# Side-chain replacements in a minibinder against a cytoplasmic protein

The binder covers a surface of strands and loops where tryptophan, leucine and isoleucine side chains lie among many acidic groups. The target is a cytoplasmic protein, possibly a single domain of one. All structures and binding effects here come from computation rather than measurement.

Target sequence: MSFFNKVLYYFLRKFEYLLPARQLIIVNEDSLPDKMPLRSIILAREGTEDWCIGFKCPCGCERTIELLVIEEANPRWDYALDDNNLPSLYPSVWLKDGCQSHFWIKKGRVIWV

Starting 69-residue minibinder: MIEVTAKEAYELWKKGVKIYLDKPEKTEIFFIAYNPFKGRYILAFYDKNGNQFTKPAPEGDILWAEDNQ

The two are predicted to dock like this:
């Protein structure tokens, strides 16, 4: 990650409350697209089946985080959309390596632990 | 480990057999789901850094099953 990207994400993290809330975008697939958007949260839904949720790590490490939402999976994540179509994810996301980011997504906003 | 297709791996995994994505690293697949609309499997695993990923696998894709020790 370049020096300029590190500086950028430092300020994006500090000013999260000023940025637009992240939107949930549904793709009609059973897996995440190869090219992921920078800020949006992708739900892979095919027909009536939700498969996974993915998004770029908000720390700026360029990692794509992929969470299973399939009922039978263990571990699995749930999501909820509010009246403004803003996603919340449950439970928190905790990466045990690299950037070791630990955060919630609530109403489209990252809440760092 | 023995070489199996993704279809065979799914049936073995349901019976409690450990399934691996690759032979040298032995990346364990902890969950397999079948997508009947696309006729393929979705494999879930953690990479060596603990990050969760999924990968689609057509039924003929090659995976590795743990044989009885």
């Amino acid at each position: 990650m370049s020096f300029f990207n590190k500086v950028l994400y430092y300020f994006l993290r500090k000013f999260e409350y000023l940025l637009p809330a992240r939107q949930l975008i549904i793709v009609n697939e059973d897996s995440l697209p190869d090219k992921m958007p920078l800020r949006s949260i992708i739900l892979a839904r095919e027909g009536t089946e939700d498969w996974c949720i993915g998004f770029k790590c908000p720390c700026g490490c360029e990692r794509t985080i992929e969470l299973l939402v399939i009922e039978e999976a263990n571990p699995r994540w749930d999501y909820a959309l509010d009246d403004n179509n803003l996603p919340s994810l449950y439970p928190s996301v905790w990466l045990k390596d690299g950037c070791q980011s630990h955060f919630w997504i609530k109403k489209g906003r990252v809440i760092w632990v | 480990m023995i070489e199996v297709t993704a279809k065979e791996a799914y049936e073995l995994w349901k019976k409690g057999v450990k399934i691996y994505l690759d032979k040298p690293e032995k990346t364990e697949i902890f969950f397999i789901a079948y997508n009947p609309f696309k006729g393929r499997y979705i494999l879930a695993f953690y990479d060596k850094n603990g990050n969760q990923f999924t990968k689609p696998a057509p039924e003929g894709d090659i995976l590795w099953a743990e044989d009885n020790q």

The binder meets this surface with strands 2, 3 and 4 and their connecting loops. Each round modifies the parent, meaning the best design so far, and is compared with it. Numbered residues are the binder's unless marked as the target's.

## Round 1: p.Phe53Lys

The replacement p.Phe53Lys is predicted to strengthen binding. On strand 4, the phenylalanine only grazes target Glu66, whereas lysine hydrogen-bonds to the backbone of target Thr64. Trading an underused ring for a polar contact plausibly explains the gain, and Lys53 is carried forward.

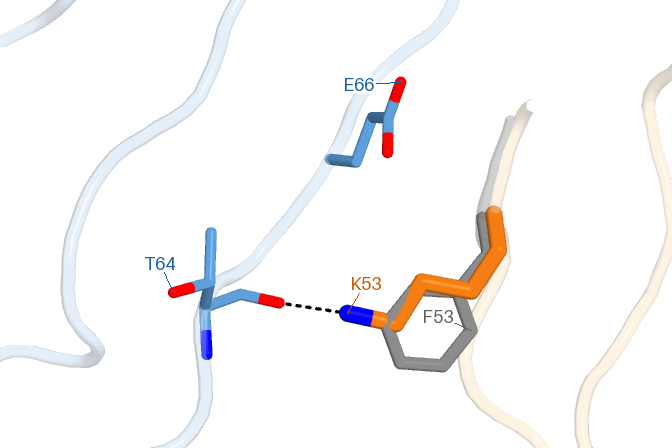
The p.Phe53Lys site with target Thr64 and Glu66, showing the old side chain in gray, the new in orange and target residues in blue. Here and below, any dashes link polar atoms that lie close in one sampled model; a bond that most other predictions lack is treated as absent in the text.

## Round 2: p.Phe37Val/p.Ala44Val/p.Asn51Tyr

With p.Phe37Val/p.Ala44Val/p.Asn51Tyr, predicted binding is weaker. Val37 and Val44 keep their predecessors' contacts with target Glu46 and Leu68, respectively. On strand 4, Tyr51 rests against target Arg63, where asparagine makes a hydrogen bond, and elsewhere Phe30 loses target Leu68 and Pro75. These losses may matter, but no single replacement can be blamed. The parent stays.

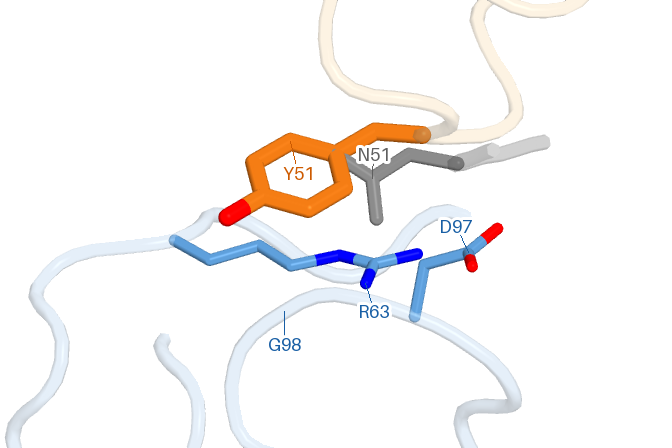
The p.Asn51Tyr site with target Arg63, Asp97 and Gly98.

## Round 3: p.Ile2Lys/p.Ala33Arg/p.Ile42Ala

Combining p.Ile2Lys/p.Ala33Arg/p.Ile42Ala gives a better predicted binder. On strand 2, Arg33 retains alanine's contact with target Trp51, adding a salt bridge to target Glu49 and a hydrogen bond to the backbone of target Asp50. Ala42, on strand 3, keeps target Trp51 but gives up target Asp30. Position 2 has no lasting contact either way. Arginine's charge suits this acidic patch, although its contribution is not isolated. All three replacements join the parent.

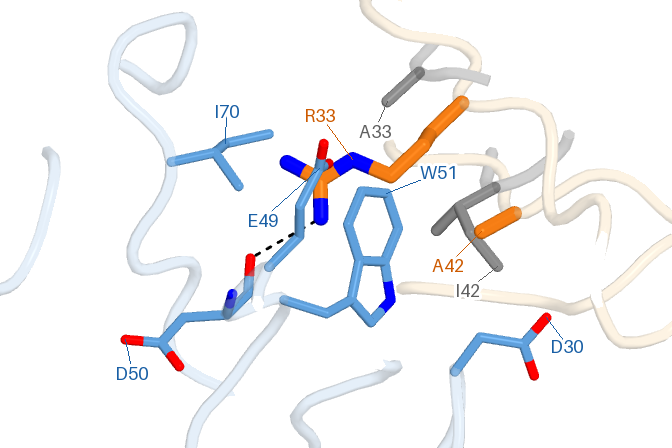
The p.Ala33Arg/p.Ile42Ala sites with target Asp30, Glu49, Asp50, Trp51 and Ile70.

## Round 4: p.Tyr46Ser

Introducing p.Tyr46Ser is predicted to be very harmful. From strand 3, the parent's tyrosine lies against target Asn74 and hydrogen-bonds to its backbone. Serine, probably too short to span the gap, makes no persistent contact and is not kept.

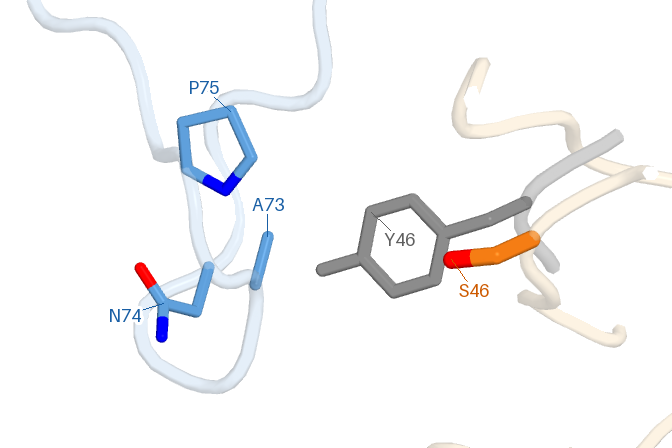
A view of p.Tyr46Ser with target Ala73, Asn74 and Pro75.

## Round 5: p.Ala44Gly

The p.Ala44Gly variant is expected to be a much weaker binder. Alanine's methyl group, on strand 3, nestles against target Trp51 and Leu68. The variant has no reliably modelled placement, so its contacts cannot be read. Glycine may both leave a cavity and loosen the strand. Ala44 stays.

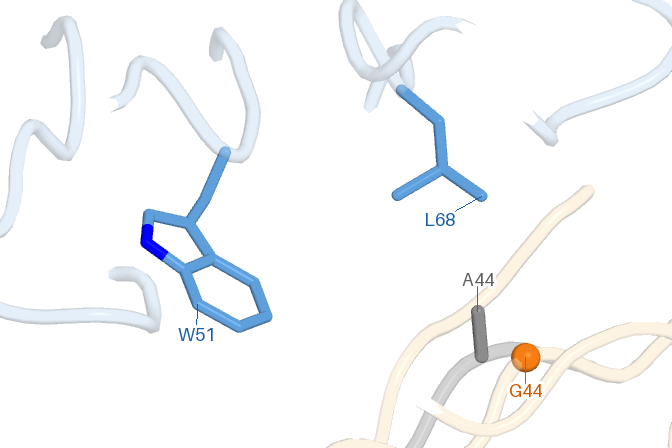
The p.Ala44Gly site with target Trp51 and Leu68.

## Round 6: p.Asn49Gln

Predicted binding is far weaker with p.Asn49Gln. Both amides touch target Asp97 from this binder loop, but only asparagine hydrogen-bonds to it. Glutamine's extra methylene probably puts the amide out of register, so the parent keeps Asn49.

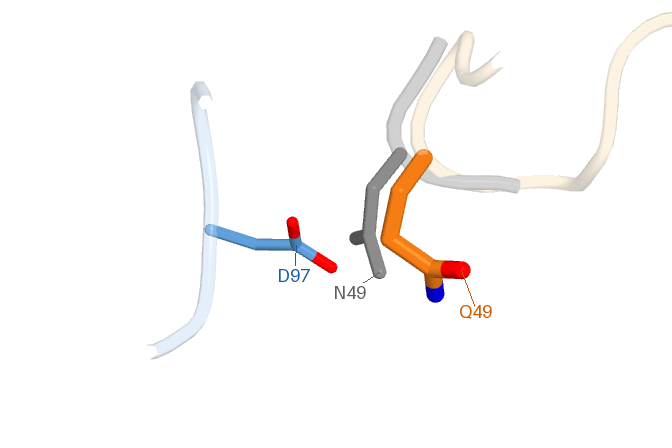
A close-up of p.Asn49Gln with target Asp97.

## Round 7: p.Tyr46Leu

The replacement p.Tyr46Leu is predicted to weaken binding greatly. Leucine cannot reproduce tyrosine's hydrogen bond to the backbone of target Asn74 and finds no stable partner. Asn35 also loses its hydrogen bond to target Glu46. Hydrophobicity alone seems insufficient here, and the variant is dropped.

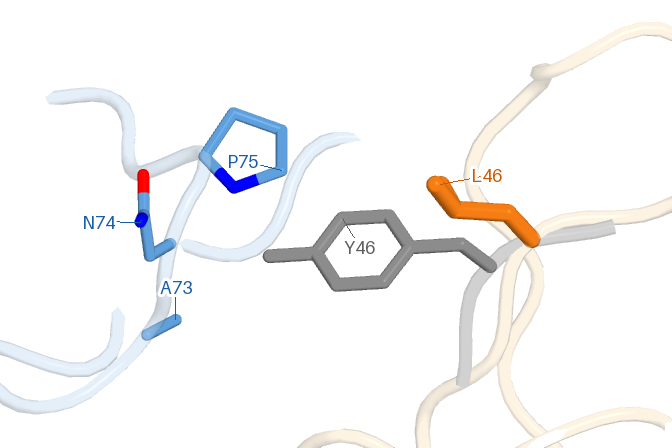
The p.Tyr46Leu site with target Ala73, Asn74 and Pro75.

## Round 8: p.Asn35Tyr

The p.Asn35Tyr design is a poorer predicted binder. Asparagine, on strand 2, hydrogen-bonds to target Asp30 and Glu46, while tyrosine merely leans on them. A compact amide is probably better placed to donate to these carboxylates. The parent is unchanged.

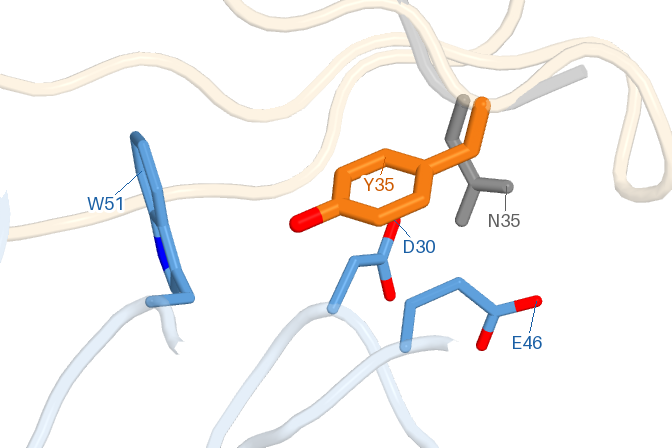
A view of p.Asn35Tyr with target Asp30, Glu46 and Trp51.

## Round 9: p.Phe30Tyr/p.Arg33Asn/p.Ala42Ile

Together, p.Phe30Tyr/p.Arg33Asn/p.Ala42Ile are predicted to be very harmful. Asn33 touches target Trp51 and Ile70 but lacks arginine's links to target Glu49 and Asp50. Tyr30 exchanges target Ala73 for target Pro75, Ile42 regains target Asp30, and the binder shifts on the surface. The lost salt bridge is a reasonable suspect, but the effects are entangled. None of the three is kept.

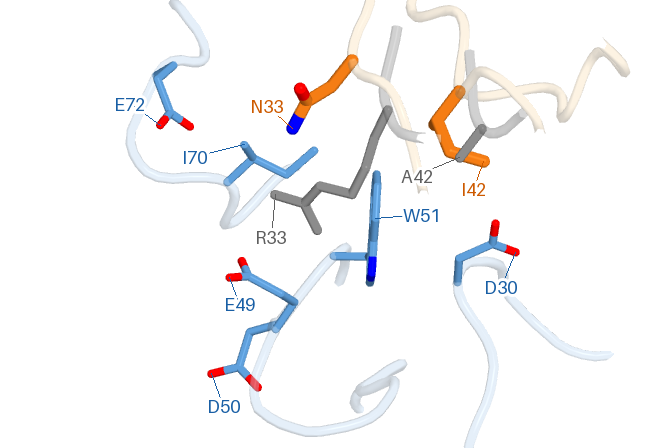
The p.Arg33Asn/p.Ala42Ile sites with target Asp30, Glu49, Asp50, Trp51, Ile70 and Glu72.

## Round 10: p.Gln52Pro

With p.Gln52Pro, the design is expected to be a far weaker binder. Glutamine, on strand 4, hydrogen-bonds to the target backbone at Leu68 and Pro75 and contacts target Leu68 and Trp77. Proline retains only the packing against target Leu68. It has no hydrogen-bond donor and may distort the strand, which could explain why Ala44 also loses its contacts. Gln52 remains.

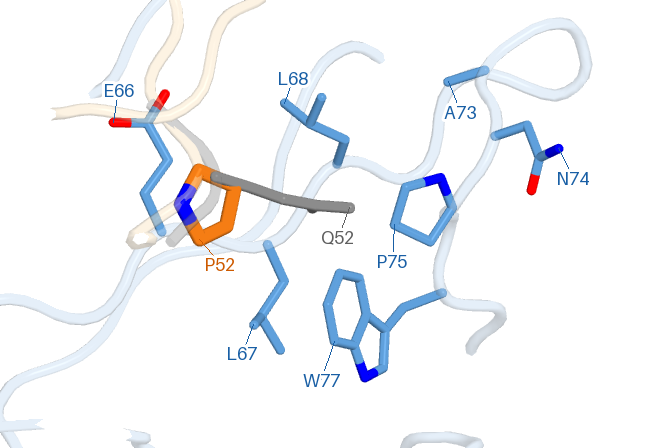
The p.Gln52Pro site with target residues including Leu68, Pro75 and Trp77.

## Round 11: p.Phe30Tyr

On its own, p.Phe30Tyr is predicted to weaken binding sharply. The parent's ring, on strand 2, sits against target Leu68 and Ala73, while the variant's binding arrangement is too uncertain to interpret. A hydroxyl may be unwelcome beside these nonpolar groups, and could have contributed in round 9 too. Phe30 stays.

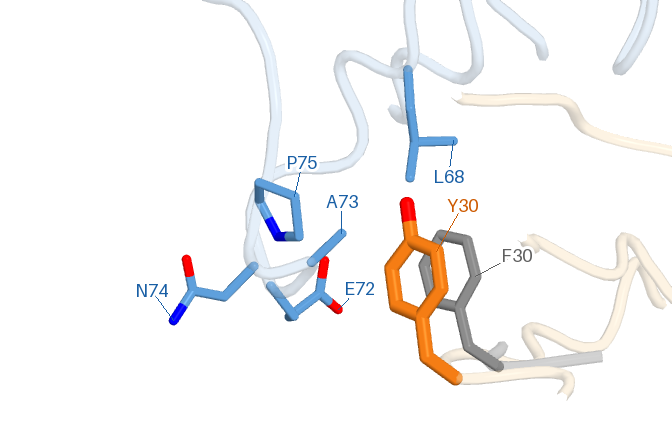
A close-up of p.Phe30Tyr with target residues including Leu68, Ala73 and Pro75.

## Round 12: p.Gln52Leu

The replacement p.Gln52Leu makes a much poorer predicted binder. No trustworthy complex emerges, but leucine's side chain cannot supply glutamine's hydrogen bonds to the target backbone. Since proline also lacks the amide, its loss is a plausible common cause. The parent stands.

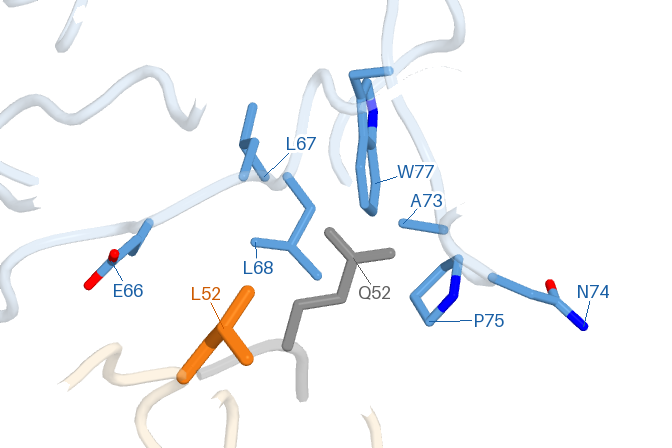
The p.Gln52Leu site with target residues including Leu68, Pro75 and Trp77.

## Round 13: p.Tyr46Phe

Predicted binding is much weaker after p.Tyr46Phe. The ring now touches target Pro75 instead of target Asn74, and the backbone hydrogen bond is gone. Taken with serine and leucine, this suggests that the position needs a hydroxyl held at tyrosine's reach. Tyr46 is retained.

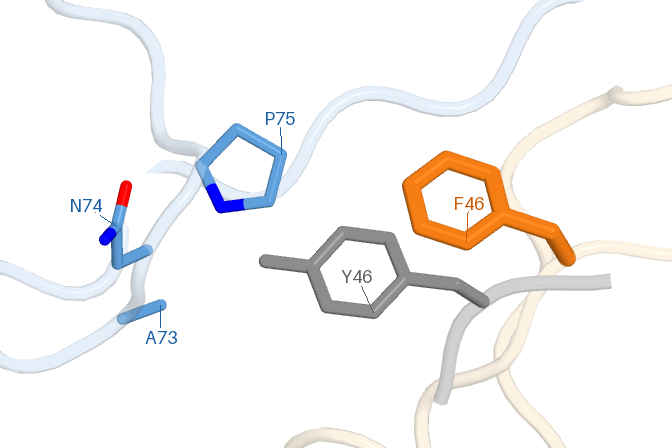
A view of p.Tyr46Phe with target Ala73, Asn74 and Pro75.

## Round 14: p.Phe30Gln/p.Phe31Tyr/p.Ala42Ser

The set p.Phe30Gln/p.Phe31Tyr/p.Ala42Ser is predicted to be highly harmful. Gln30 loses phenylalanine's hold on target Leu68 and Ala73. Neighbouring Tyr31 picks these up but leaves target Trp51 and Glu72, while Ser42 still meets target Trp51. All three add polarity against largely nonpolar partners, which may be the shared cost. The set is discarded.

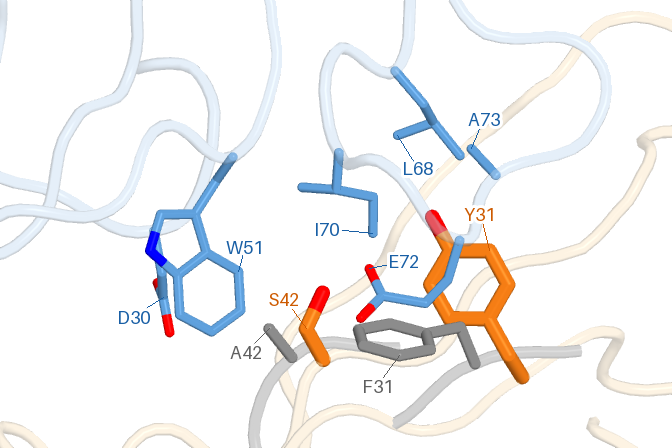
The p.Phe31Tyr/p.Ala42Ser sites with target Asp30, Trp51, Leu68, Ile70, Glu72 and Ala73.

## Round 15: p.Lys38Asn

The p.Lys38Asn variant is expected to be a much weaker binder. From its loop, lysine forms salt bridges with target Glu29 and Glu46, whereas asparagine only brushes target Asp30. Losing both charge and reach probably accounts for the drop, and Lys38 stays.

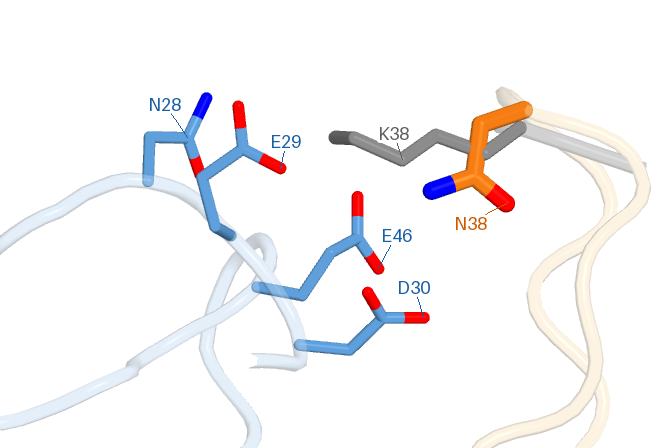
The p.Lys38Asn site with target Asn28, Glu29, Asp30 and Glu46.

## Round 16: p.Phe37Lys

Introducing p.Phe37Lys is predicted to be helpful. The loop phenylalanine rests on target Glu46, which lysine hardly reaches. Elsewhere, Thr54 gains contact with target Cys52, while Lys53 approaches the like-charged target Arg63. These contacts do not clearly explain the gain, though added positive charge near an acidic surface may help. Lys37 is kept.

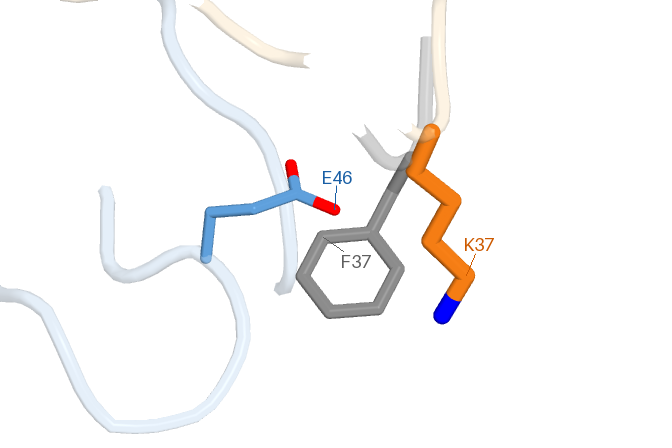
A close-up of p.Phe37Lys with target Glu46.

## The resulting design and what the target wants

The best design carries p.Ile2Lys/p.Ala33Arg/p.Phe37Lys/p.Ile42Ala/p.Phe53Lys. It is a far better predicted binder than the start, with a confidently modelled interface.

Final sequence: MKEVTAKEAYELWKKGVKIYLDKPEKTEIFFIRYNPKKGRYALAFYDKNGNQKTKPAPEGDILWAEDNQ

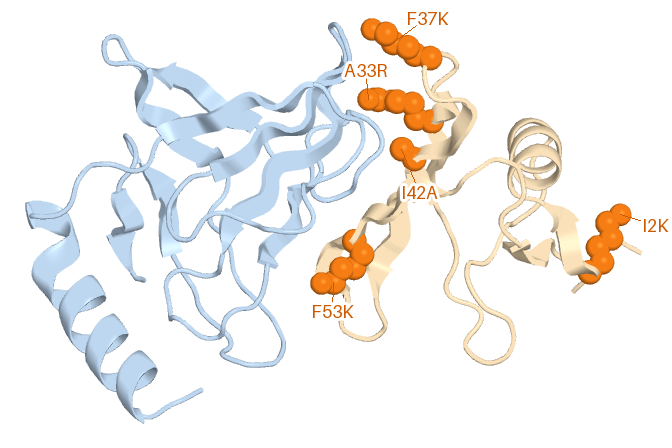
The whole final complex, with the target pale blue, the binder pale orange and side chains differing from the start as orange spheres.

The predictions favor nonpolar packing around target Trp51 and Leu68, supplied by the Phe30 and Phe31 rings and the small Ala42 and Ala44. Of these, only Phe30 and Ala44 are tested individually. Near the acidic groups, they favor long, positive side chains: Arg33 pairs with target Glu49, Lys38 with target Glu29 and the untested Arg40 with target Asp30. Lysine is also preferred to phenylalanine at binder positions 37 and 53, even without a salt bridge.

Precisely placed hydrogen bonds appear important too. Tyr46 and Gln52 engage the target backbone, Asn35 meets target Asp30 and Glu46, and Asn49 meets target Asp97. The predictions argue against removing or repositioning these donors, adding polarity at Phe30, stripping the methyl from Ala44 or making Lys38 short and neutral. On this surface, even one hydroxyl or methylene can carry a large predicted cost.